Fitting a nanobody to the surface of Cas2

A surface where charged and polar side chains sit among aromatic ones poses a chemical problem. A binder must displace water from it, replace the hydrogen bonds that water supplied, and cover the nonpolar patches without crowding anything. Here that surface belonged to the bacterial CRISPR-associated endoribonuclease Cas2, and the binder was a nanobody of 116 residues. All structures and outcomes came from computational prediction, with nothing measured in an assay.

The target sequence: MFYVVSYDITDNKKRNKIIKYLESYGVRVQYSVFEAELNETQLNSLKRNLKKSINLNEDTIRIYPLCSECRKKIETIGIDKGSYYKKDFLIV

The starting nanobody: QVQLQESGGGLVQPGGSLRLSCAASGDISSIDLMGWYRQSPGKQRELVATISTDGDAVHVYSVKGRFTISRENAKNAWYLQMNSLKPEDTGVYYCHAALKSLGVSWGQGTQVTVSS

Computed backbone of the complex, before any changes:
Amino acid sequence: MFYVVSYDITDNKKRNKIIKYLESYGVRVQYSVFEAELNETQLNSLKRNLKKSINLNEDTIRIYPLCSECRKKIETIGIDKGSYYKKDFLIV
Amino acid sequence: QVQLQESGGGLVQPGGSLRLSCAASGDISSIDLMGWYRQSPGKQRELVATISTDGDAVHVYSVKGRFTISRENAKNAWYLQMNSLKPEDTGVYYCHAALKSLGVSWGQGTQVTVSS
């Protein structure tokens, strides 16, 4: 199923680590937004690992399921920032 | 610490097949998700397929039915079988692992070229 993952994480080092981790599952499409195709096992693993890694009193991660027909109707106004973040992400 | 080594890339004609392999070494128990990405020249790196430690696979729509990710637990390896290759599949293919610690590991990349 397709998911939109939005995050608000206070600590810079923790945020950068989580960004690199989320890029394993999907594509960064905005500064704090990822899109990912996940099955139930992958979603549960993602949620478990993120919960262990954030400060539950300060940080927030929201996960929105999006049906396949709704996904086809996504519109972008302005530049597609996905290509910028993908380029910046390429550190191995 | 997980190290990844790709193999199996090369030059192939349209309609042909290749099988990419990724061998993992180091702290194998720390791996939570395994996958393949590709990057065409001048384009975005894109996810191709992932497989969980339980064997559940996800393929992106553009390769569904043509590419298959699989894993071999006994060899600490996962594979990308690529069939019905098209020129647009040309690019550098990277194996990838997401770790339980939120760490990530990448292979060095292997070139796949599809041309007549």

Residues are numbered sequentially along each chain, without an antibody numbering scheme. Every replacement was in the binder, and each trial was built on, and compared with, the best design so far. The starting design could not be placed reliably on the target.

Trial 1 introduced D56G/L99G, and the variant was expected to far surpass the starting design in binding. A defined complex emerged, with the binder's G56, in CDR2, grazing target N39 and Q42, and the backbone of its G99, in CDR3, hydrogen bonding to target N49. Glycine removes bulk and frees the backbone, which may have let a loop settle, though neither replacement could be credited alone. Both were carried forward.

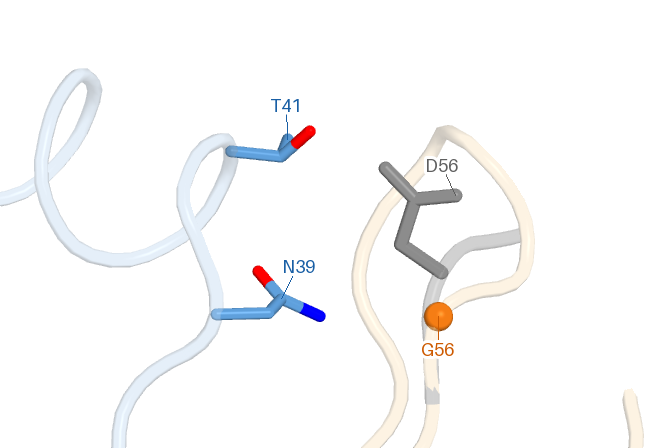
D56G near target N39 and T41, with the old side chain in gray, the new residue in orange and the target's residues in blue. Here and below, any dashes link polar atoms that lie close in one sampled model; the text counts only contacts that most of the models share.

In trial 2, the L33G/L102F variant was predicted to lose much of its affinity. The binder's L33, in CDR1, had rested against target S24, Y25 and Q42, while its L102, in CDR3, had lain among target K17, I18, Y21, N49 and S53. Afterward the binder had no dependable placement. Emptying one spot or pushing a rigid ring into the other could have been responsible, and the pair was dropped.

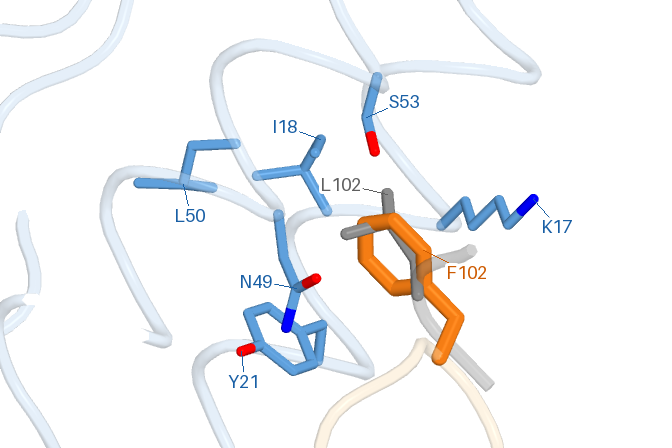
L102F among target K17, I18, Y21, N49, L50 and S53.

With D32S/S101A in trial 3, the complex was predicted to form far less readily. The binder's D32, in CDR1, had leaned on target S45 and hydrogen bonded to target N49, and its S101, in CDR3, had made a backbone hydrogen bond to target K17. No clear binding position survived. Alanine can still make backbone bonds, so suspicion fell more on the missing carboxylate, without proof. Neither replacement was kept.

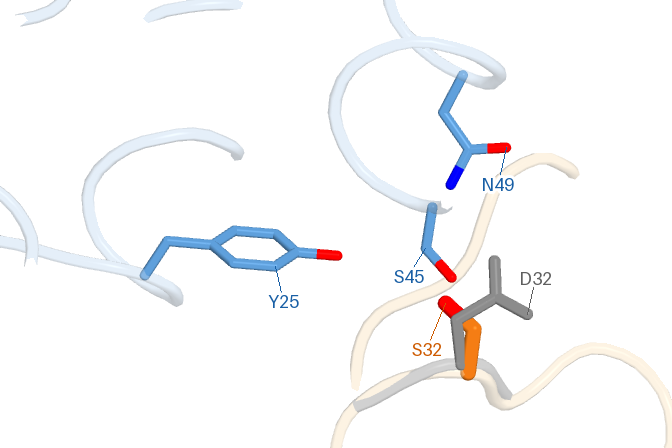
D32S beside target Y25, S45 and N49, with the variant laid onto the earlier design's pose.

Given D32L/V58R in trial 4, the variant was expected to fall far short of the best design so far. Leucine could not reproduce the hydrogen bond from the binder's D32 to target N49. The binder's V58, in CDR2, had sat against target E37, where arginine might seem a natural charge partner, but no reliable complex appeared in which to see such a pairing. Both were discarded.

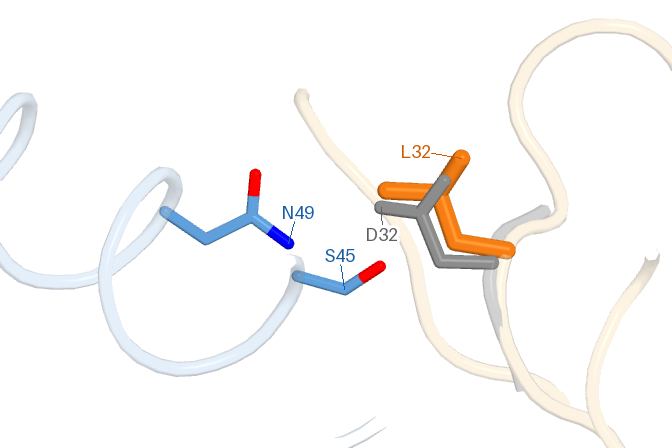
D32L beside target S45 and N49, with the variant superposed on the earlier design's pose.

Trial 5 tested L102V, and the variant was predicted to lose affinity. Valine still met target K17, Y21, N49 and S53 but no longer reached I18. Elsewhere the binder's H59, V60 and Y61 picked up contacts with target V92, D88 and L90, respectively, without making up the difference. The shorter side chain, branched nearer the backbone, probably fitted less snugly among these helical residues. Leucine stayed.

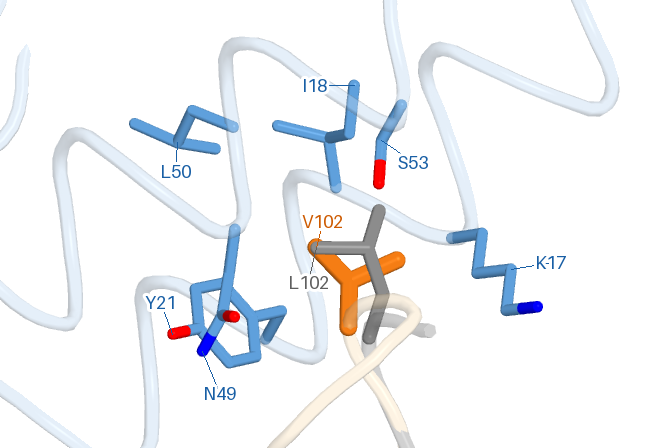
L102V surrounded by target K17, I18, Y21, N49, L50 and S53.

When the binder underwent G56I/A57T in trial 6, the modelled complex formed far less readily. The binder's G56 had only brushed target N39 and Q42, and its A57 had brushed N39, yet replacing them left the docking uncertain. Both new side chains branch close to the backbone and may have crowded or reshaped CDR2, so a lightly touching position need not have room to spare. The pair was set aside.

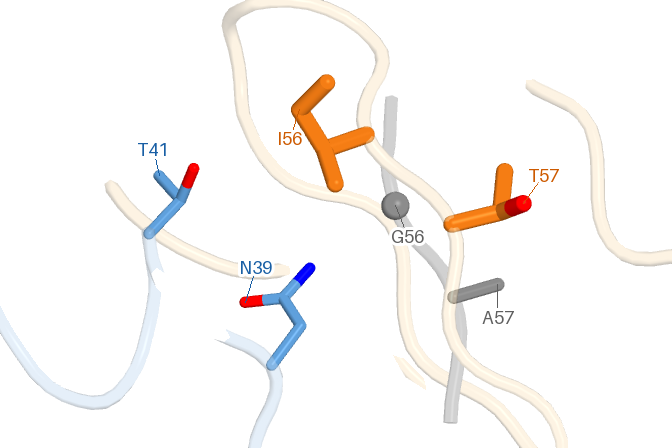
G56I and A57T near target N39 and T41.

Given D32V alone in trial 7, expected binding fell far below that of the best design so far. The binder lost its defined placement, and with it D32's contacts with target S45 and N49. This time a single replacement was responsible. Valine has neither charge nor hydrogen-bonding atoms in its side chain, which suggested that this polar stretch of target helix needed aspartate's chemistry. D32 was retained.

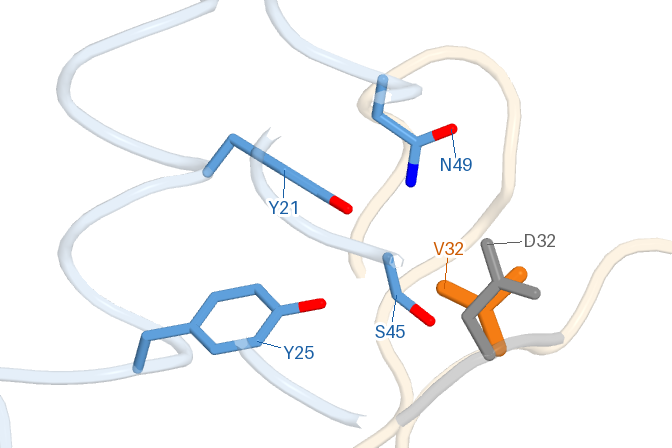
D32V near target Y21, Y25, S45 and N49.

In trial 8, the S52D variant was predicted to have lower affinity. The binder's S52, in CDR2, had nestled against target T41 and Q42. Aspartate kept those contacts and added hydrogen bonds to target N39 and Q42, but the binder's T50 lost its own bond to Q42. Stripping water from a carboxylate is costly, and the new bonds may not have repaid both that cost and the disturbance to a neighbor. Serine remained.

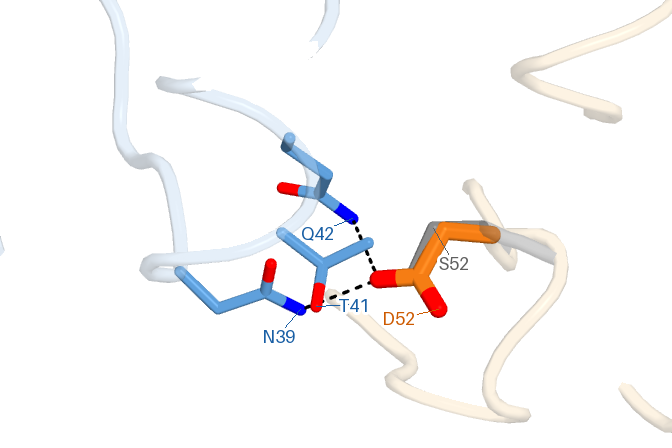
S52D beside target N39, T41 and Q42.

With L102G in trial 9, the complex was expected to form much less readily. Removing the side chain that had lain against target K17, I18, Y21, N49 and S53 left no trustworthy placement. Together with the milder setback from valine, this suggested that CDR3 needed a substantial nonpolar side chain here as an anchor. The replacement was not kept.

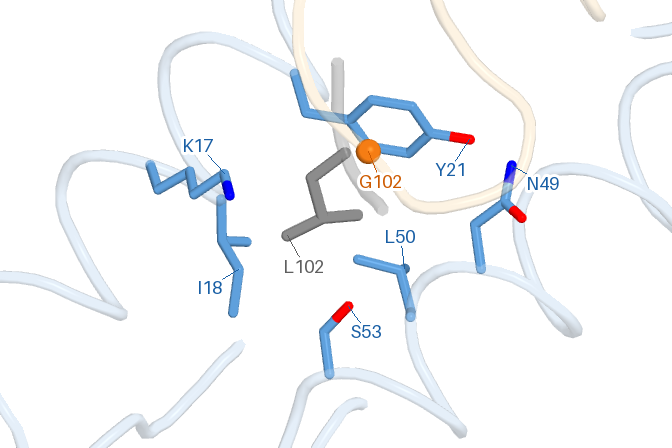
L102G among target K17, I18, Y21, N49, L50 and S53, with the variant overlaid on the earlier design's pose.

Given L33N in trial 10, the variant was expected to surpass the best design so far in binding. Leucine had simply rested on target S24, Y25 and Q42. Asparagine, similar in size, stayed against Y25 while hydrogen bonding to Q42 and to the backbone of S24. The binder's S52 also gained a hydrogen bond to target N39. The neutral amide apparently satisfied polar groups that leucine could only cover, and L33N was carried forward.

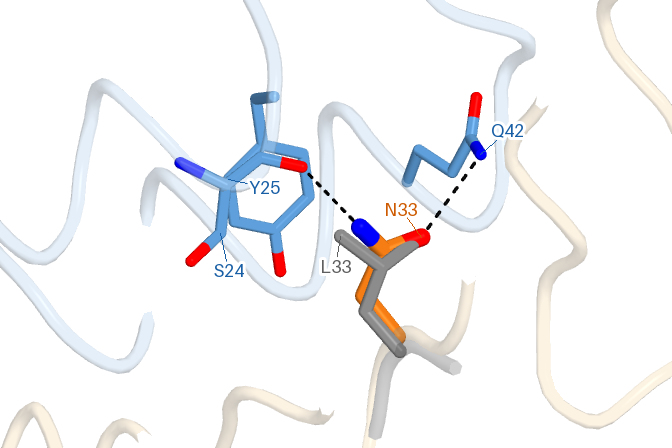
L33N beside target S24, Y25 and Q42.

In trial 11, the D32V/L102V variant was predicted to lose affinity heavily. In the best design so far, the binder's D32 now formed a salt bridge with target R48 besides its contacts with S45 and N49, and its L102 held the same place as before. The variant could not be positioned with confidence. Each replacement had been unfavorable alone, and having N33 did not rescue the combination, which was dropped.

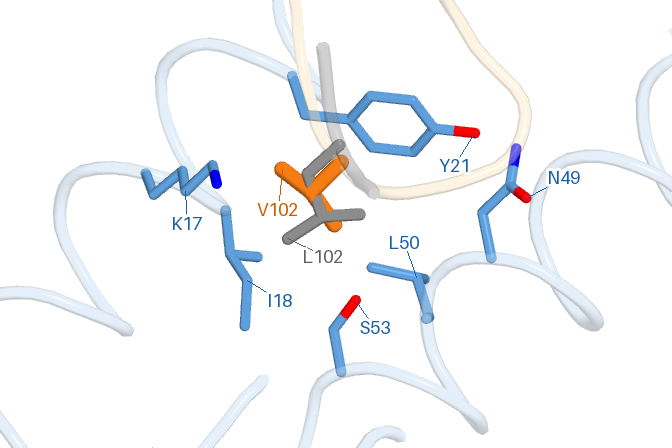
L102V among target K17, I18, Y21, N49, L50 and S53, with the variant set onto the earlier design's pose.

When the binder underwent S52D/L102V in trial 12, the complex was predicted to form less readily. Aspartate kept serine's hydrogen bond to target N39 and its contact with T41 but no longer rested on Q42, and valine again fell short of target I18. The binder's Q44 also came away from target K87, and its D54 stopped resting on target T41. The fit seemed looser overall, and neither replacement was adopted.

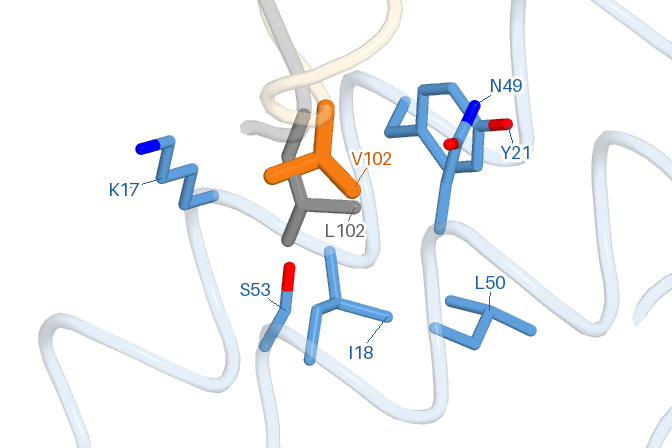
L102V shown with target K17, I18, Y21, N49, L50 and S53.

Given S52G/G103T in trial 13, the variant was expected to bind less well than the best design so far. Glycine gave up serine's hydrogen bond to target N39 and its close fit with T41 and Q42, leaving only a glancing contact with Q42. At binder position 103, in CDR3, threonine skimmed target Y21 just as glycine had. The lost serine contacts were the likelier cause, although the two were not separated. Both were left behind.

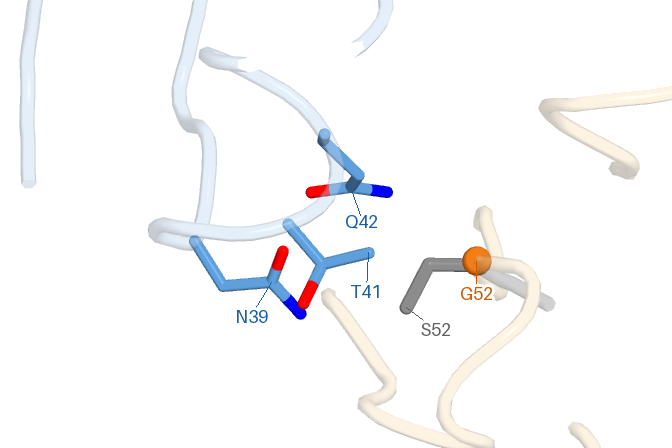
S52G near target N39, T41 and Q42.

Trial 14 made the CDR3 replacements H96F/G99L, and the variant was predicted to gain affinity. Phenylalanine rested on target S24, as histidine had. The restored leucine lost glycine's backbone hydrogen bond to target N49 and only grazed Y21 and N49. These local contacts did not explain the gain.

Elsewhere, the binder's framework R45 formed a salt bridge with target E23, and its L47 settled on target G26. The binder's V104 moved from target Y21 to S24, and its L102 left target I18, showing that this particular contact was dispensable. A small shift of the whole binder may have helped, but neither replacement could claim it alone. Both were carried forward.

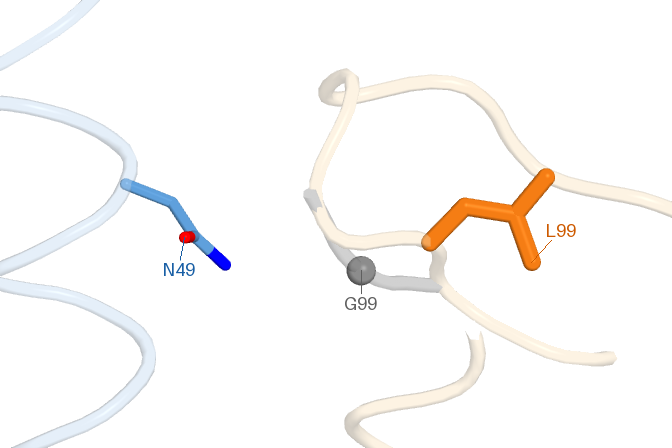
G99L beside target N49.

With D54N/G56N in trial 15, the modelled complex formed far less readily. In CDR2, the binder's D54 had rested on and hydrogen bonded to target T41, and the backbone of its G56 had by now bonded to target N39. The variant had no convincing placement. Asparagine could in principle make both bonds, so the lost charge at 54 or the added bulk at 56 may have mattered. The pair was discarded.

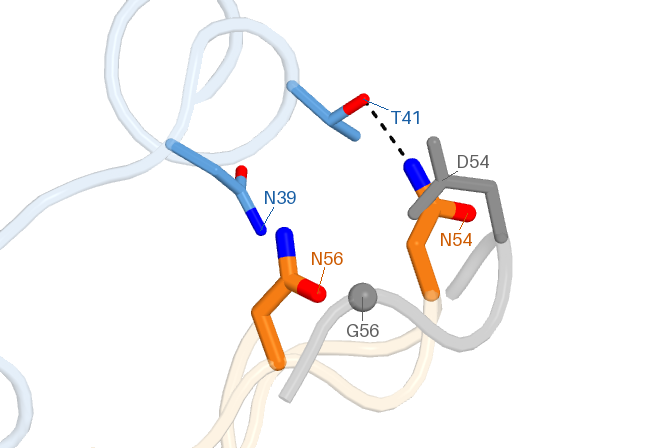
D54N and G56N near target N39 and T41.

Given G56S/L99R in trial 16, the variant was expected to fall well short of the best design so far, by a large margin. Serine lost glycine's backbone hydrogen bond to target N39, while arginine merely grazed target Y21 and N49, as leucine had. The binder's Y37 gained a bond to the backbone of target G26. However, its D32 left target S45, its N33 lost the bond to the backbone of target S24, and its R45 lost the salt bridge to target E23. The disturbance had spread well beyond the replaced positions, and neither change was kept.

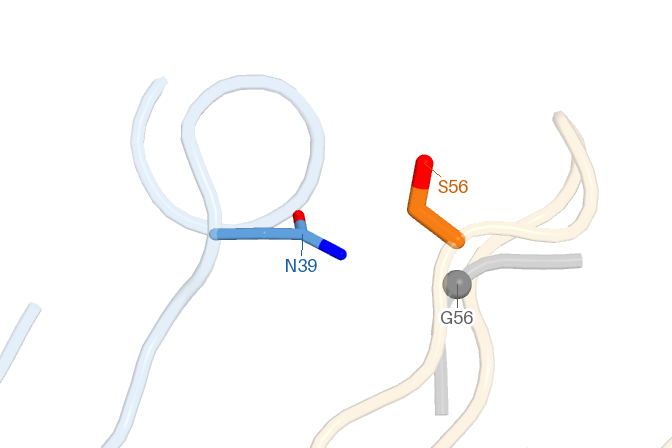
G56S beside target N39.

In trial 17, the D32N/I51Q variant was predicted to suffer a large loss of affinity, and its placement became uncertain. The binder's D32 had engaged target S45, R48 and N49, whereas its I51, in CDR2, had hardly reached target Q42. Asparagine preserves aspartate's shape but cannot form a salt bridge, which pointed toward charge, though glutamine at 51 might also have unsettled the loop. Both were dropped.

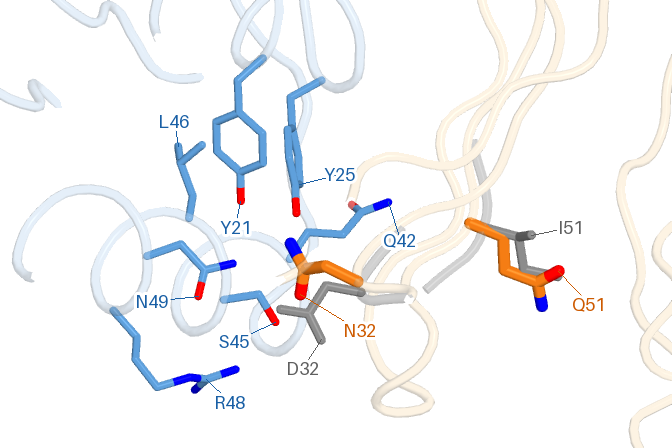
D32N and I51Q with target Y21, Y25, Q42, S45, L46, R48 and N49, the variant laid onto the earlier design's pose.

When the binder underwent D32G/V58N in trial 18, the complex was expected to form far less readily. Glycine gave up the contacts with target S45, R48 and N49 and only brushed Y25. Asparagine stayed against target E37 and added hydrogen bonds to its backbone and to target Q42. Meanwhile the binder's T50 lost its bond to Q42, its S52 left target T41, and its G56 lost the bond to target N39. The new bonds apparently could not offset these losses, and the pair was not kept.

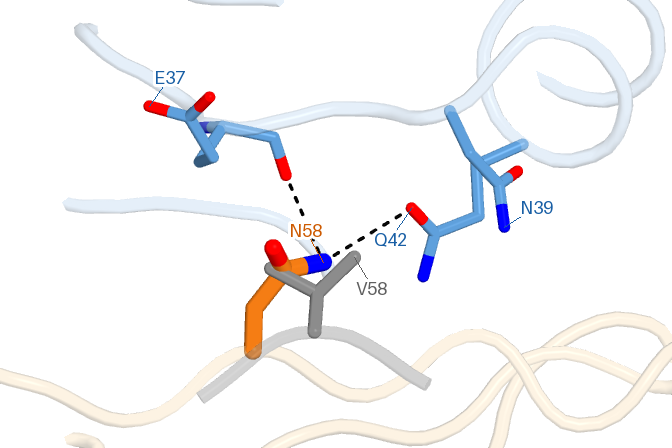
V58N beside target E37, N39 and Q42.

The best design overall came from trial 14 and carried L33N, D56G and H96F, with position 99 back at its original leucine. It was predicted to bind far better than the start, although its interface was modelled with only moderate confidence.

The final nanobody: QVQLQESGGGLVQPGGSLRLSCAASGDISSIDNMGWYRQSPGKQRELVATISTDGGAVHVYSVKGRFTISRENAKNAWYLQMNSLKPEDTGVYYCFAALKSLGVSWGQGTQVTVSS

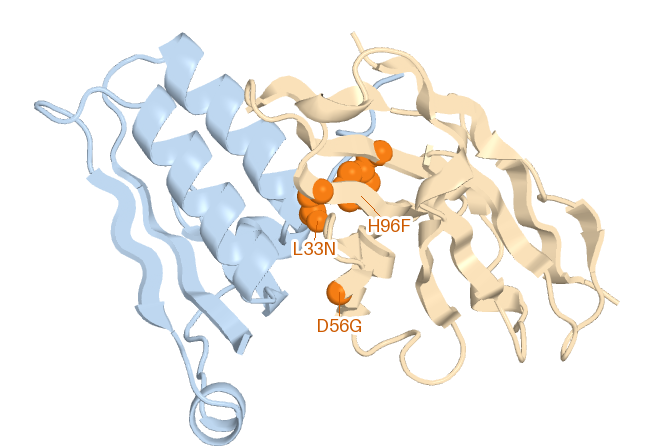
The whole final complex, with the target in pale blue, the binder in pale orange and side chains that differ from the start as orange spheres.

Against this target, the predictions favored a polar CDR1 paired with a nonpolar anchor in CDR3. Binder position 32 called for aspartate, facing target S45, R48 and N49. Every variant lacking it fared far worse, although only valine was tested alone. Position 33 did better with an amide that could bond to target S24 and Q42. Position 102 favored leucine against target K17, Y21, N49 and S53, with smaller residues best avoided and phenylalanine unsupported by its paired trial.

In CDR2, the predictions favored a small, neutral serine at 52 and glycine at 56, beside target N39, T41 and Q42. Designs with any side chain at 56 did poorly, though always alongside another difference. Phenylalanine at 96 with leucine at 99 was favored as a pair. The framework also carried part of the modelled interface, untested by replacement: the binder's Y37 and R45 met target E23, and its Q39, Q44 and W106 met the target's C-terminal stretch. Finally, the predictions argued against adding hydrogen bonds at the expense of those that neighboring residues already made.